Q: The target is an anti-sigma factor antagonist from Saccharopolyspora: MSFIPAPRTERGTDDHAPGALRLRTTSPAPGVVVLETAGILDMNSATNFADAVRAHLSAATATAVLDLSGLSFLSTHGAVVLLEAAHRALMRGVHLVLLSQNRVVDRLLEMLDVADRFTYATTVEEAVGPAGATVLR

The starting minibinder is: MDFKIEIKKLIKELKENVKKVKNPERKSFFIEVIKRLIKLLKKADEDDEEEIKEIIQFAKALLDMFMRSINN

A: Every structure and binding outcome here is a computed prediction, not a measurement.

Q: In which direction does the binder mutant Glu32→Leu + Gln57→Leu push predicted binding? Glu32 hydrogen-bonds to the target's His87 and forms a salt bridge with its Arg117; Gln57 makes a backbone hydrogen bond with its Thr76.

A: Downward. The leucines still touch Arg117 and Thr76, but all three polar links disappear. That probably explains the drop, though neither swap can be blamed individually.

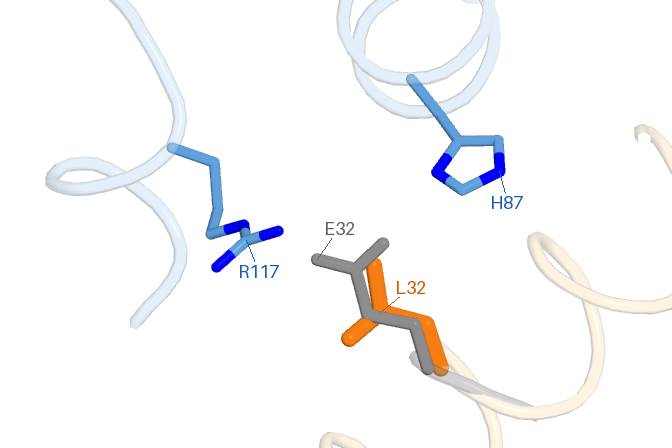
Glu32→Leu beside target His87 and Arg117, with the old side chain gray, the new one orange and target residues blue. These views use one predicted model apiece and draw its polar contacts as dashes; some don't hold up in repeat predictions, and the text doesn't count them.

Q: Does Glu32→Asp + Met65→Leu improve predicted affinity? Glu32 has those same partners, while Met65, on the binder's third helix, rests against target Val80, Val81 and Glu84.

A: No, predicted affinity drops sharply, and no reliable binding arrangement emerges. Aspartate keeps the charge with less reach, and leucine branches where methionine is flexible; either could spoil the fit.

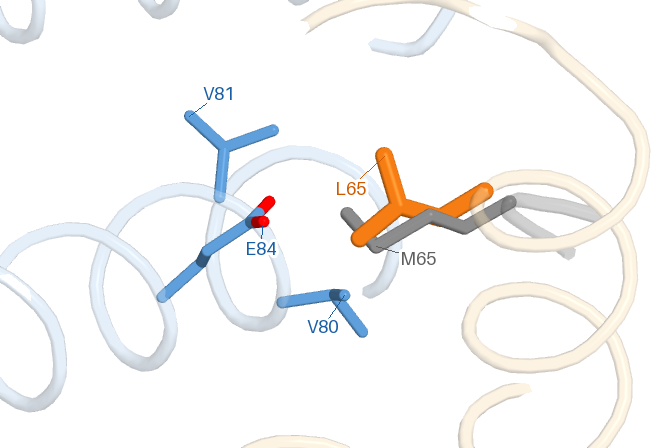
Met65→Leu beside target Val80, Val81 and Glu84.

Q: Is Phe29→Met predicted to strengthen or weaken binding? Phe29, on the binder's second helix, lies against target Leu83, Glu84 and His87, making a backbone hydrogen bond with the last.

A: To weaken it greatly, leaving the binder's placement uncertain. Methionine is hydrophobic too, so the ring's broad, rigid shape likely matters.

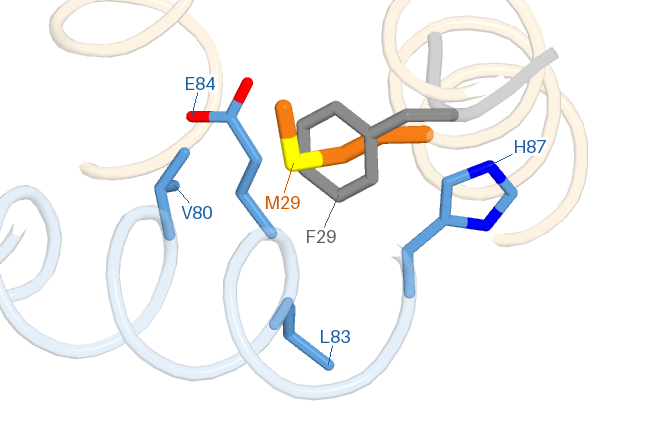
Phe29→Met overlaid on the parent's pose, near target Val80, Leu83, Glu84 and His87.

Q: Does Phe29→Arg + Arg36→Tyr enhance modelled binding? Besides replacing that ring, it removes an arginine that hydrogen-bonds to the target's Asp113 backbone, pairs with Asp116 and leans on the like-charged Arg117.

A: No, modelled binding falls steeply, with no dependable complex. Losing Phe29 could suffice, judging by the previous mutant, so this says little about position 36.

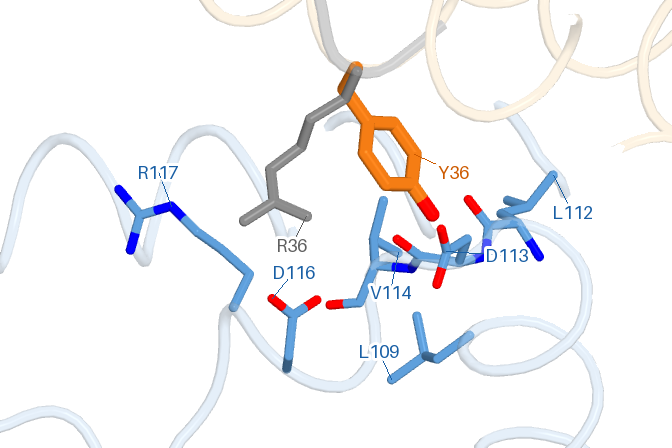
Arg36→Tyr overlaid on the parent's pose, near target Leu109, Leu112, Asp113, Val114, Asp116 and Arg117.

Q: Which way does Leu40→Ile move predicted binding? Leu40, farther along the second helix, touches target Leu112.

A: Downward. Isoleucine touches Leu112 too, so the contacts don't explain it. Branching next to the backbone may suit the helix less well.

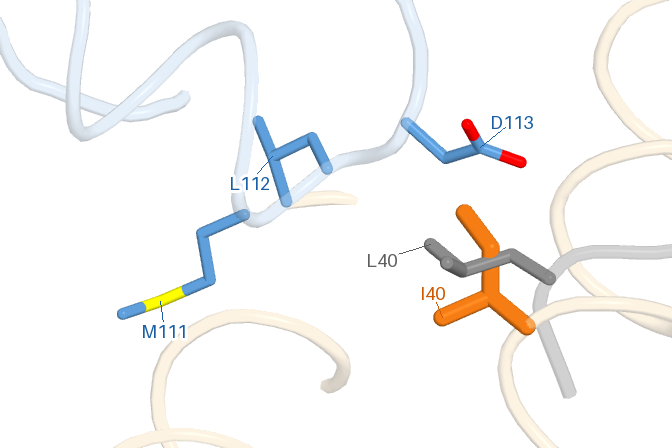
Leu40→Ile beside target Met111, Leu112 and Asp113.

Q: Would Leu62→Asp improve expected affinity? This third-helix leucine sits against target Val80.

A: No, expected affinity plunges, and the binder finds no convincing position. A charge is probably costly against valine, which offers it no polar partner.

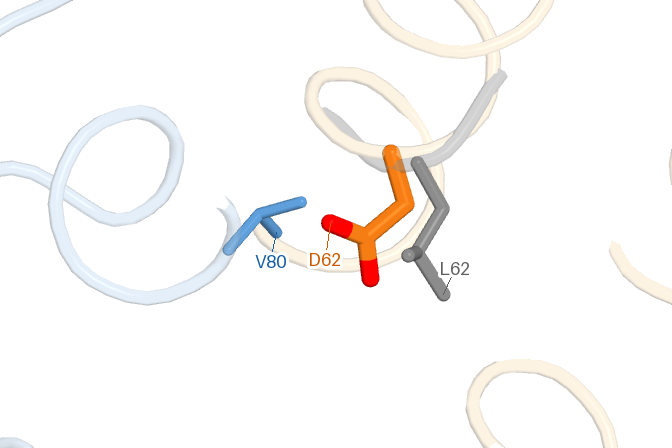
Leu62→Asp overlaid on the parent's pose, near target Val80.

Q: Is Leu40→Arg, replacing the leucine that meets target Leu112, predicted to strengthen or weaken binding?

A: To strengthen it, and this mutant becomes the parent sequence. Arg40 hydrogen-bonds to the backbone of target Met111. Its long side chain plausibly brings a donor to an exposed carbonyl where the target's helix ends, which neither leucine nor isoleucine can do.

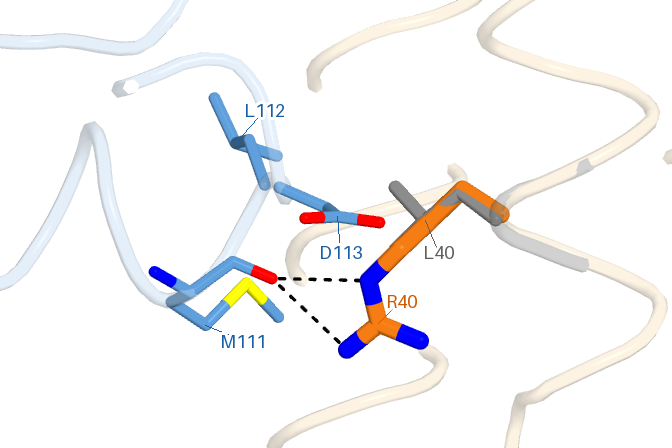
Leu40→Arg beside target Met111, Leu112 and Asp113.

Q: Does Asn23→Asp + Met65→Ala enhance computed binding? Asn23, in a binder loop, has no lasting target contact; Met65 now lies against target Val80 and Val81.

A: Yes, computed binding improves, and both swaps join the parent sequence. Asp23 also makes no lasting contact, and Ala65 only grazes Val80. Methionine's bulk appears dispensable, but the contacts explain no gain, and neither swap can take sole credit.

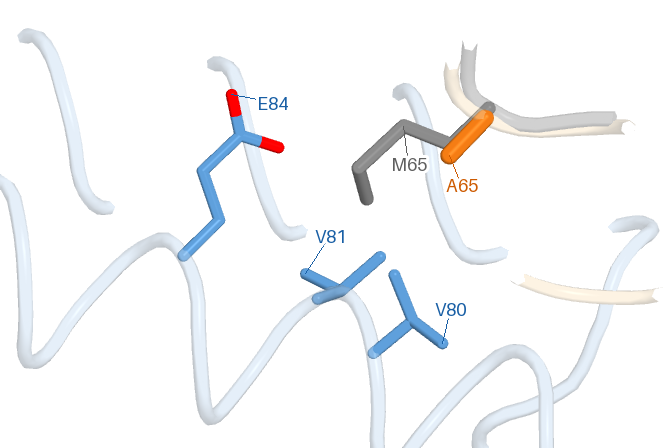
Met65→Ala beside target Val80, Val81 and Glu84.

Q: Where does Gln57→Asp push predicted binding? This third-helix glutamine touches target Thr76 and shares a backbone hydrogen bond with it.

A: Nowhere; it stays about level, and the parent sequence stands. Aspartate keeps both interactions, suggesting that a shorter polar side chain serves as well.

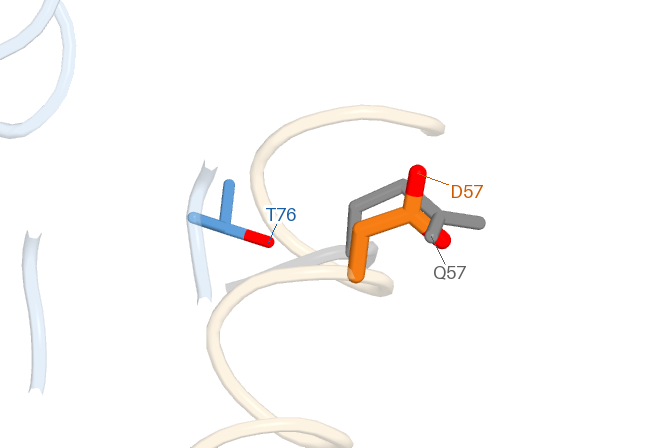
Gln57→Asp beside target Thr76.

Q: Does Arg40→Glu improve predicted affinity? Arg40 currently bonds to the target's Met111 backbone and touches Leu112.

A: No, predicted affinity drops heavily. Glutamate cannot donate that hydrogen bond, and it lies against target Asp113, where repulsion is likely. The interface shifts elsewhere too: binder Asp23 gains a salt bridge with target Arg88, but binder Arg26 nears target Arg54 and Arg88, while binder Glu25 and Leu62 lose contacts.

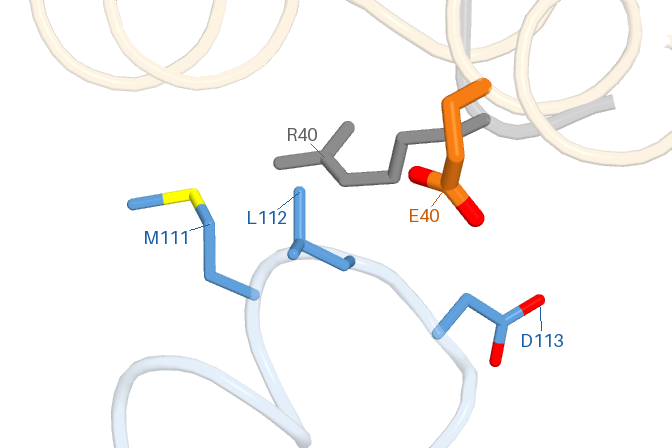
Arg40→Glu beside target Met111, Leu112 and Asp113.

Q: Is Phe58→Met predicted to strengthen or weaken binding? Phe58 reaches from the third helix to target Thr76, Val80, Leu83 and Leu112.

A: To weaken it severely, with no trustworthy docking. A slender chain probably cannot fill this largely hydrophobic patch as the ring does.

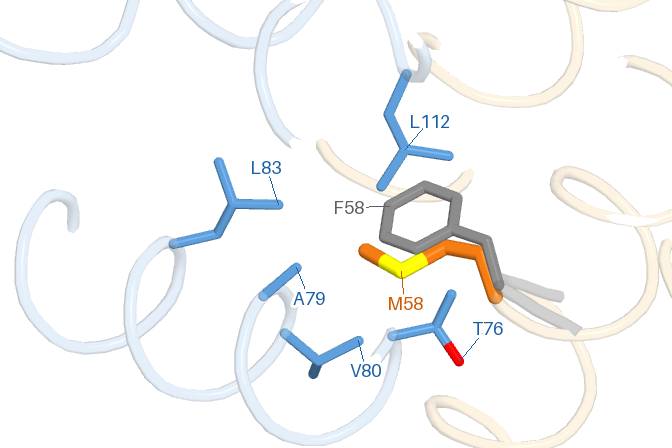
Phe58→Met overlaid on the parent's pose, near target Thr76, Ala79, Val80, Leu83 and Leu112.

Q: Does Glu51→Trp + Phe58→Gln enhance modelled binding? Glu51, early in the third helix, just brushes target Met111, and Phe58 covers the patch just described.

A: No, modelled binding is much reduced, and the complex is again uncertain. A polar amide replacing the ring is the likely cause, though tryptophan's effect cannot be separated.

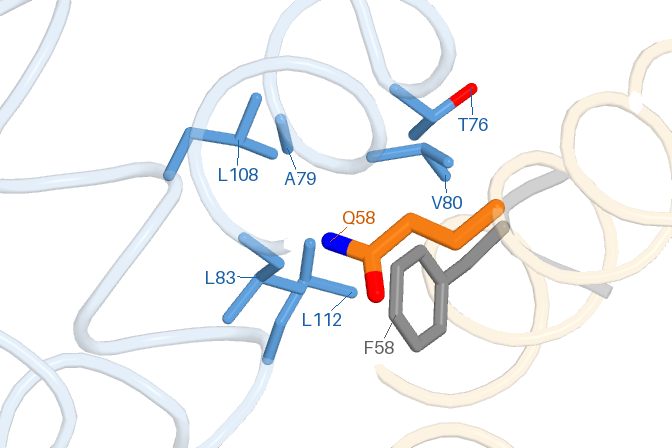
Phe58→Gln overlaid on the parent's pose, near target Thr76, Ala79, Val80, Leu83, Leu108 and Leu112.

Q: In which direction does Glu51→Leu + Glu54→Leu push predicted binding? Glu51 skims target Met111, while Glu54, a turn later, touches target Thr76, Leu108 and Met111.

A: Upward, so both enter the parent sequence. Leu51 still only skims Met111, but Leu54 nestles against Leu108, Met111 and Leu112, and binder Arg40 gains contact with target Asp113. Matching a greasy surface with leucine at 54 is a plausible reason, though the swaps aren't isolated.

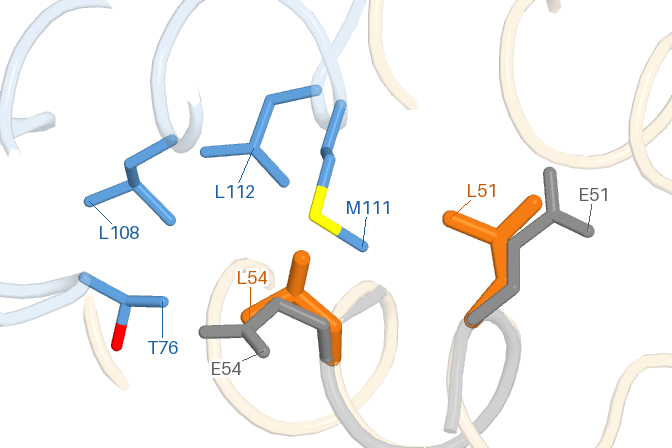
Glu54→Leu and Glu51→Leu beside target Thr76, Leu108, Met111 and Leu112.

Q: Would Phe29→Ala + Ala61→Arg improve expected affinity? Phe29 covers target Leu83, Glu84 and His87; Ala61, on the third helix, sits against target Thr76 and His77.

A: No, expected affinity falls a long way, without a credible binding mode. Alanine presumably leaves a gap where the ring was, and arginine may add crowding.

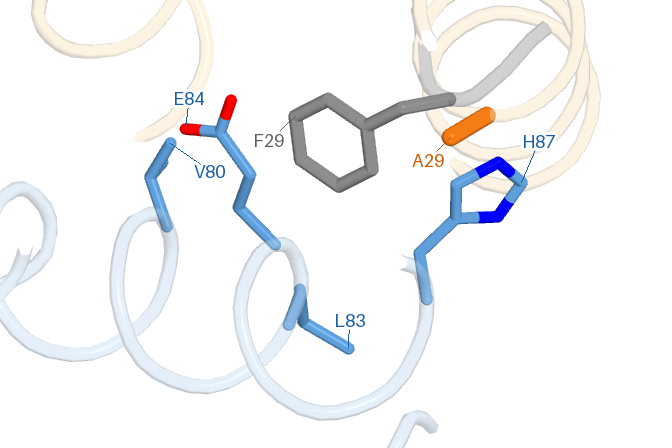
Phe29→Ala overlaid on the parent's pose, near target Val80, Leu83, Glu84 and His87.

Q: Is Ser28→Asn + Arg40→Tyr predicted to strengthen or weaken binding? Ser28, on the second helix, hydrogen-bonds to target His87; Arg40 bonds to the target's Met111 backbone and touches Leu112 and Asp113.

A: To weaken it markedly. Tyr40 retains those contacts, but Asn28 hardly reaches His87, and binder Phe29 loses its backbone hydrogen bond there. Disruption around His87 may be responsible, as may losing a positive charge beside Asp113.

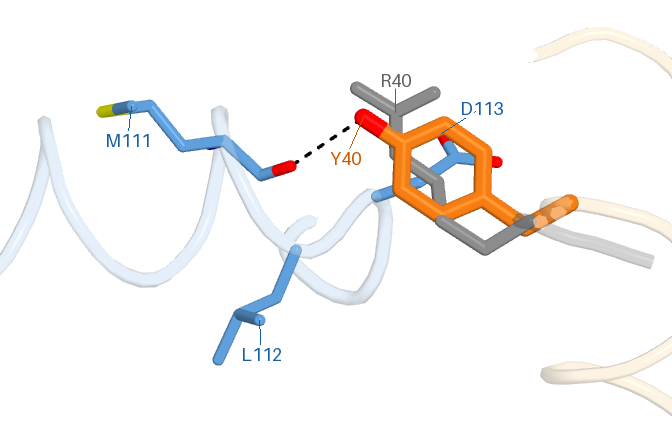
Arg40→Tyr beside target Met111, Leu112 and Asp113.

Q: Does Gln57→Glu + Arg68→Ser enhance computed binding? Gln57 has its backbone hydrogen bond with target Thr76, and Arg68, near the binder's end, now hydrogen-bonds to target Thr47.

A: No, computed binding is essentially unaltered, and neither swap is kept. Glu57 preserves the Thr76 contacts, while Ser68 has no stable partner. The Thr47 bond seems to contribute little, unless the swaps offset each other.

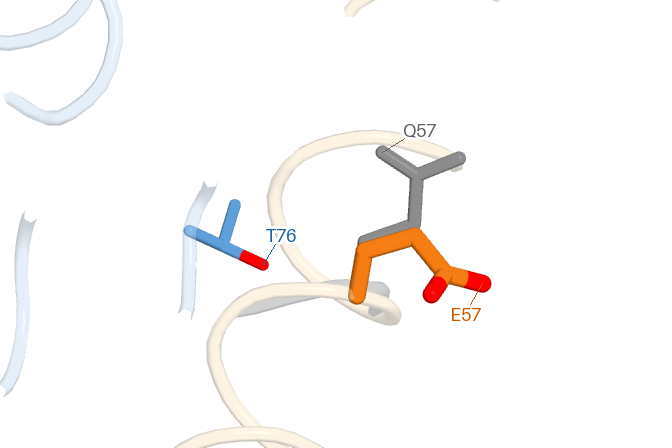
Gln57→Glu beside target Thr76.

Q: Which way does Glu46→Asp move predicted binding? Glu46 is in a binder loop, without persistent target contact.

A: Neither way appreciably, so the parent sequence stays. Aspartate keeps the charge and likewise stays clear of the target, which presumably accounts for it.

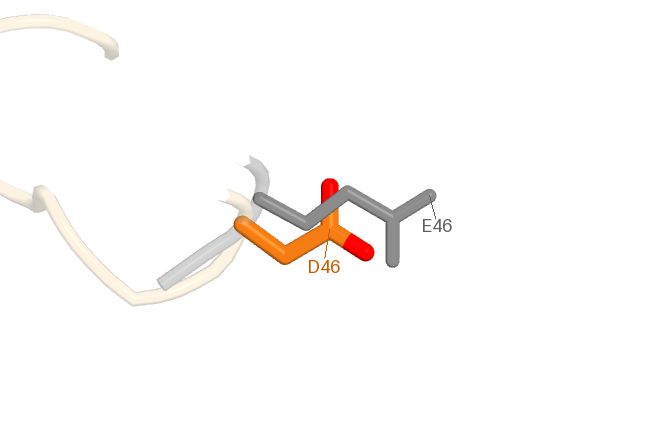
Glu46→Asp, with no target residue near enough to draw.

Q: Does Arg36→Leu improve predicted affinity? Arg36 bonds to the target's Asp113 backbone, forms a salt bridge with Asp116 and lies against Arg117.

A: No, predicted affinity is roughly steady, and arginine stays. Leucine keeps only the Arg117 contact. Relief from repulsion between the two arginines may balance the lost polar bonds.

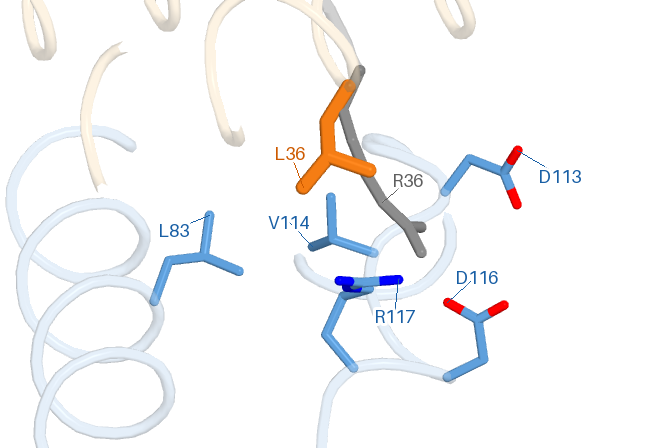
Arg36→Leu beside target Leu83, Asp113, Val114, Asp116 and Arg117.

Q: Is Ala61→Tyr predicted to strengthen or weaken binding? Ala61 sits against target Thr76 and His77.

A: To weaken it substantially. Tyrosine touches both, but two neighbouring hydrogen bonds vanish: binder Gln57 with target Thr76, and binder Asp64 with target His77. The ring probably wedges the surfaces apart.

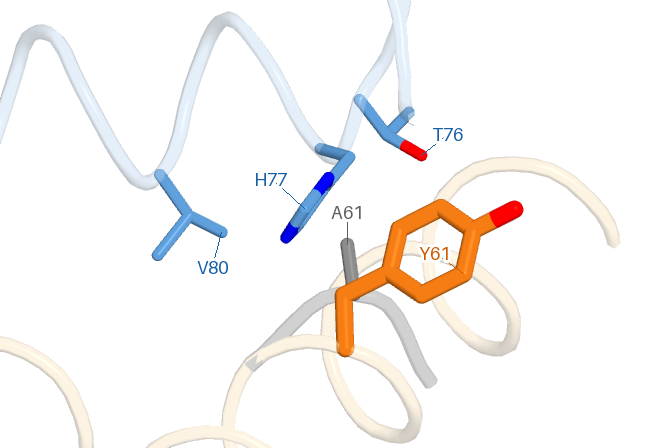
Ala61→Tyr beside target Thr76, His77 and Val80.

Q: Which design comes out best overall?

A: The one carrying Asn23→Asp + Leu40→Arg + Glu51→Leu + Glu54→Leu + Met65→Ala. It is predicted to bind far better than the start, with a confidently modelled interface.

Its sequence is: MDFKIEIKKLIKELKENVKKVKDPERKSFFIEVIKRLIKRLKKADEDDEELIKLIIQFAKALLDAFMRSINN

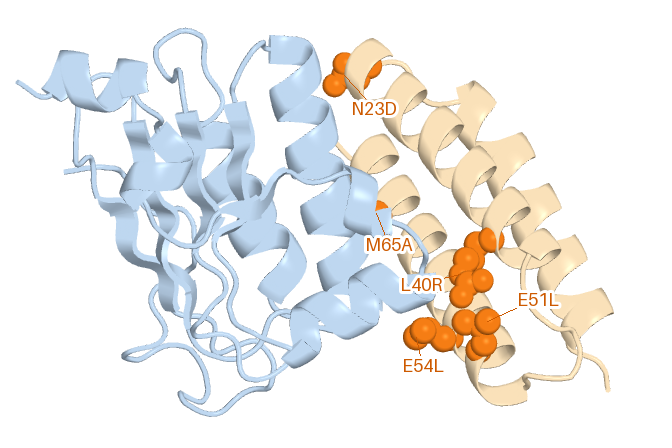
The final complex, with the target pale blue, the binder pale orange and side chains that differ from the start as orange spheres.

Q: What does this target want from a binder?

A: The predictions favor a hydrophobic centre: binder Phe29 against target Leu83 and His87, Phe58 against Val80, Leu83 and Leu112, and Leu62 against Val80. Leucine at 54 appears to extend it toward target Leu108 and Met111. Binder position 61 does best small, and alanine suffices at 65, at least alongside Asp23.

Around that centre, they favor arginine at 40, donating to the target's Met111 backbone near acidic Asp113. They also support keeping binder Ser28 by target His87 and Glu32 by target Arg117, though those change only in paired swaps. Binder Glu25, Arg26 and Lys43 form salt bridges with target Arg88 and Arg92, Glu84, and Asp113 respectively, but their value is untested. There is latitude at binder positions 36, 46 and 68, and among polar residues at 57.

The predictions disfavor replacing either phenylalanine, even with methionine, putting an acid at 40 or 62, and adding bulk at 61.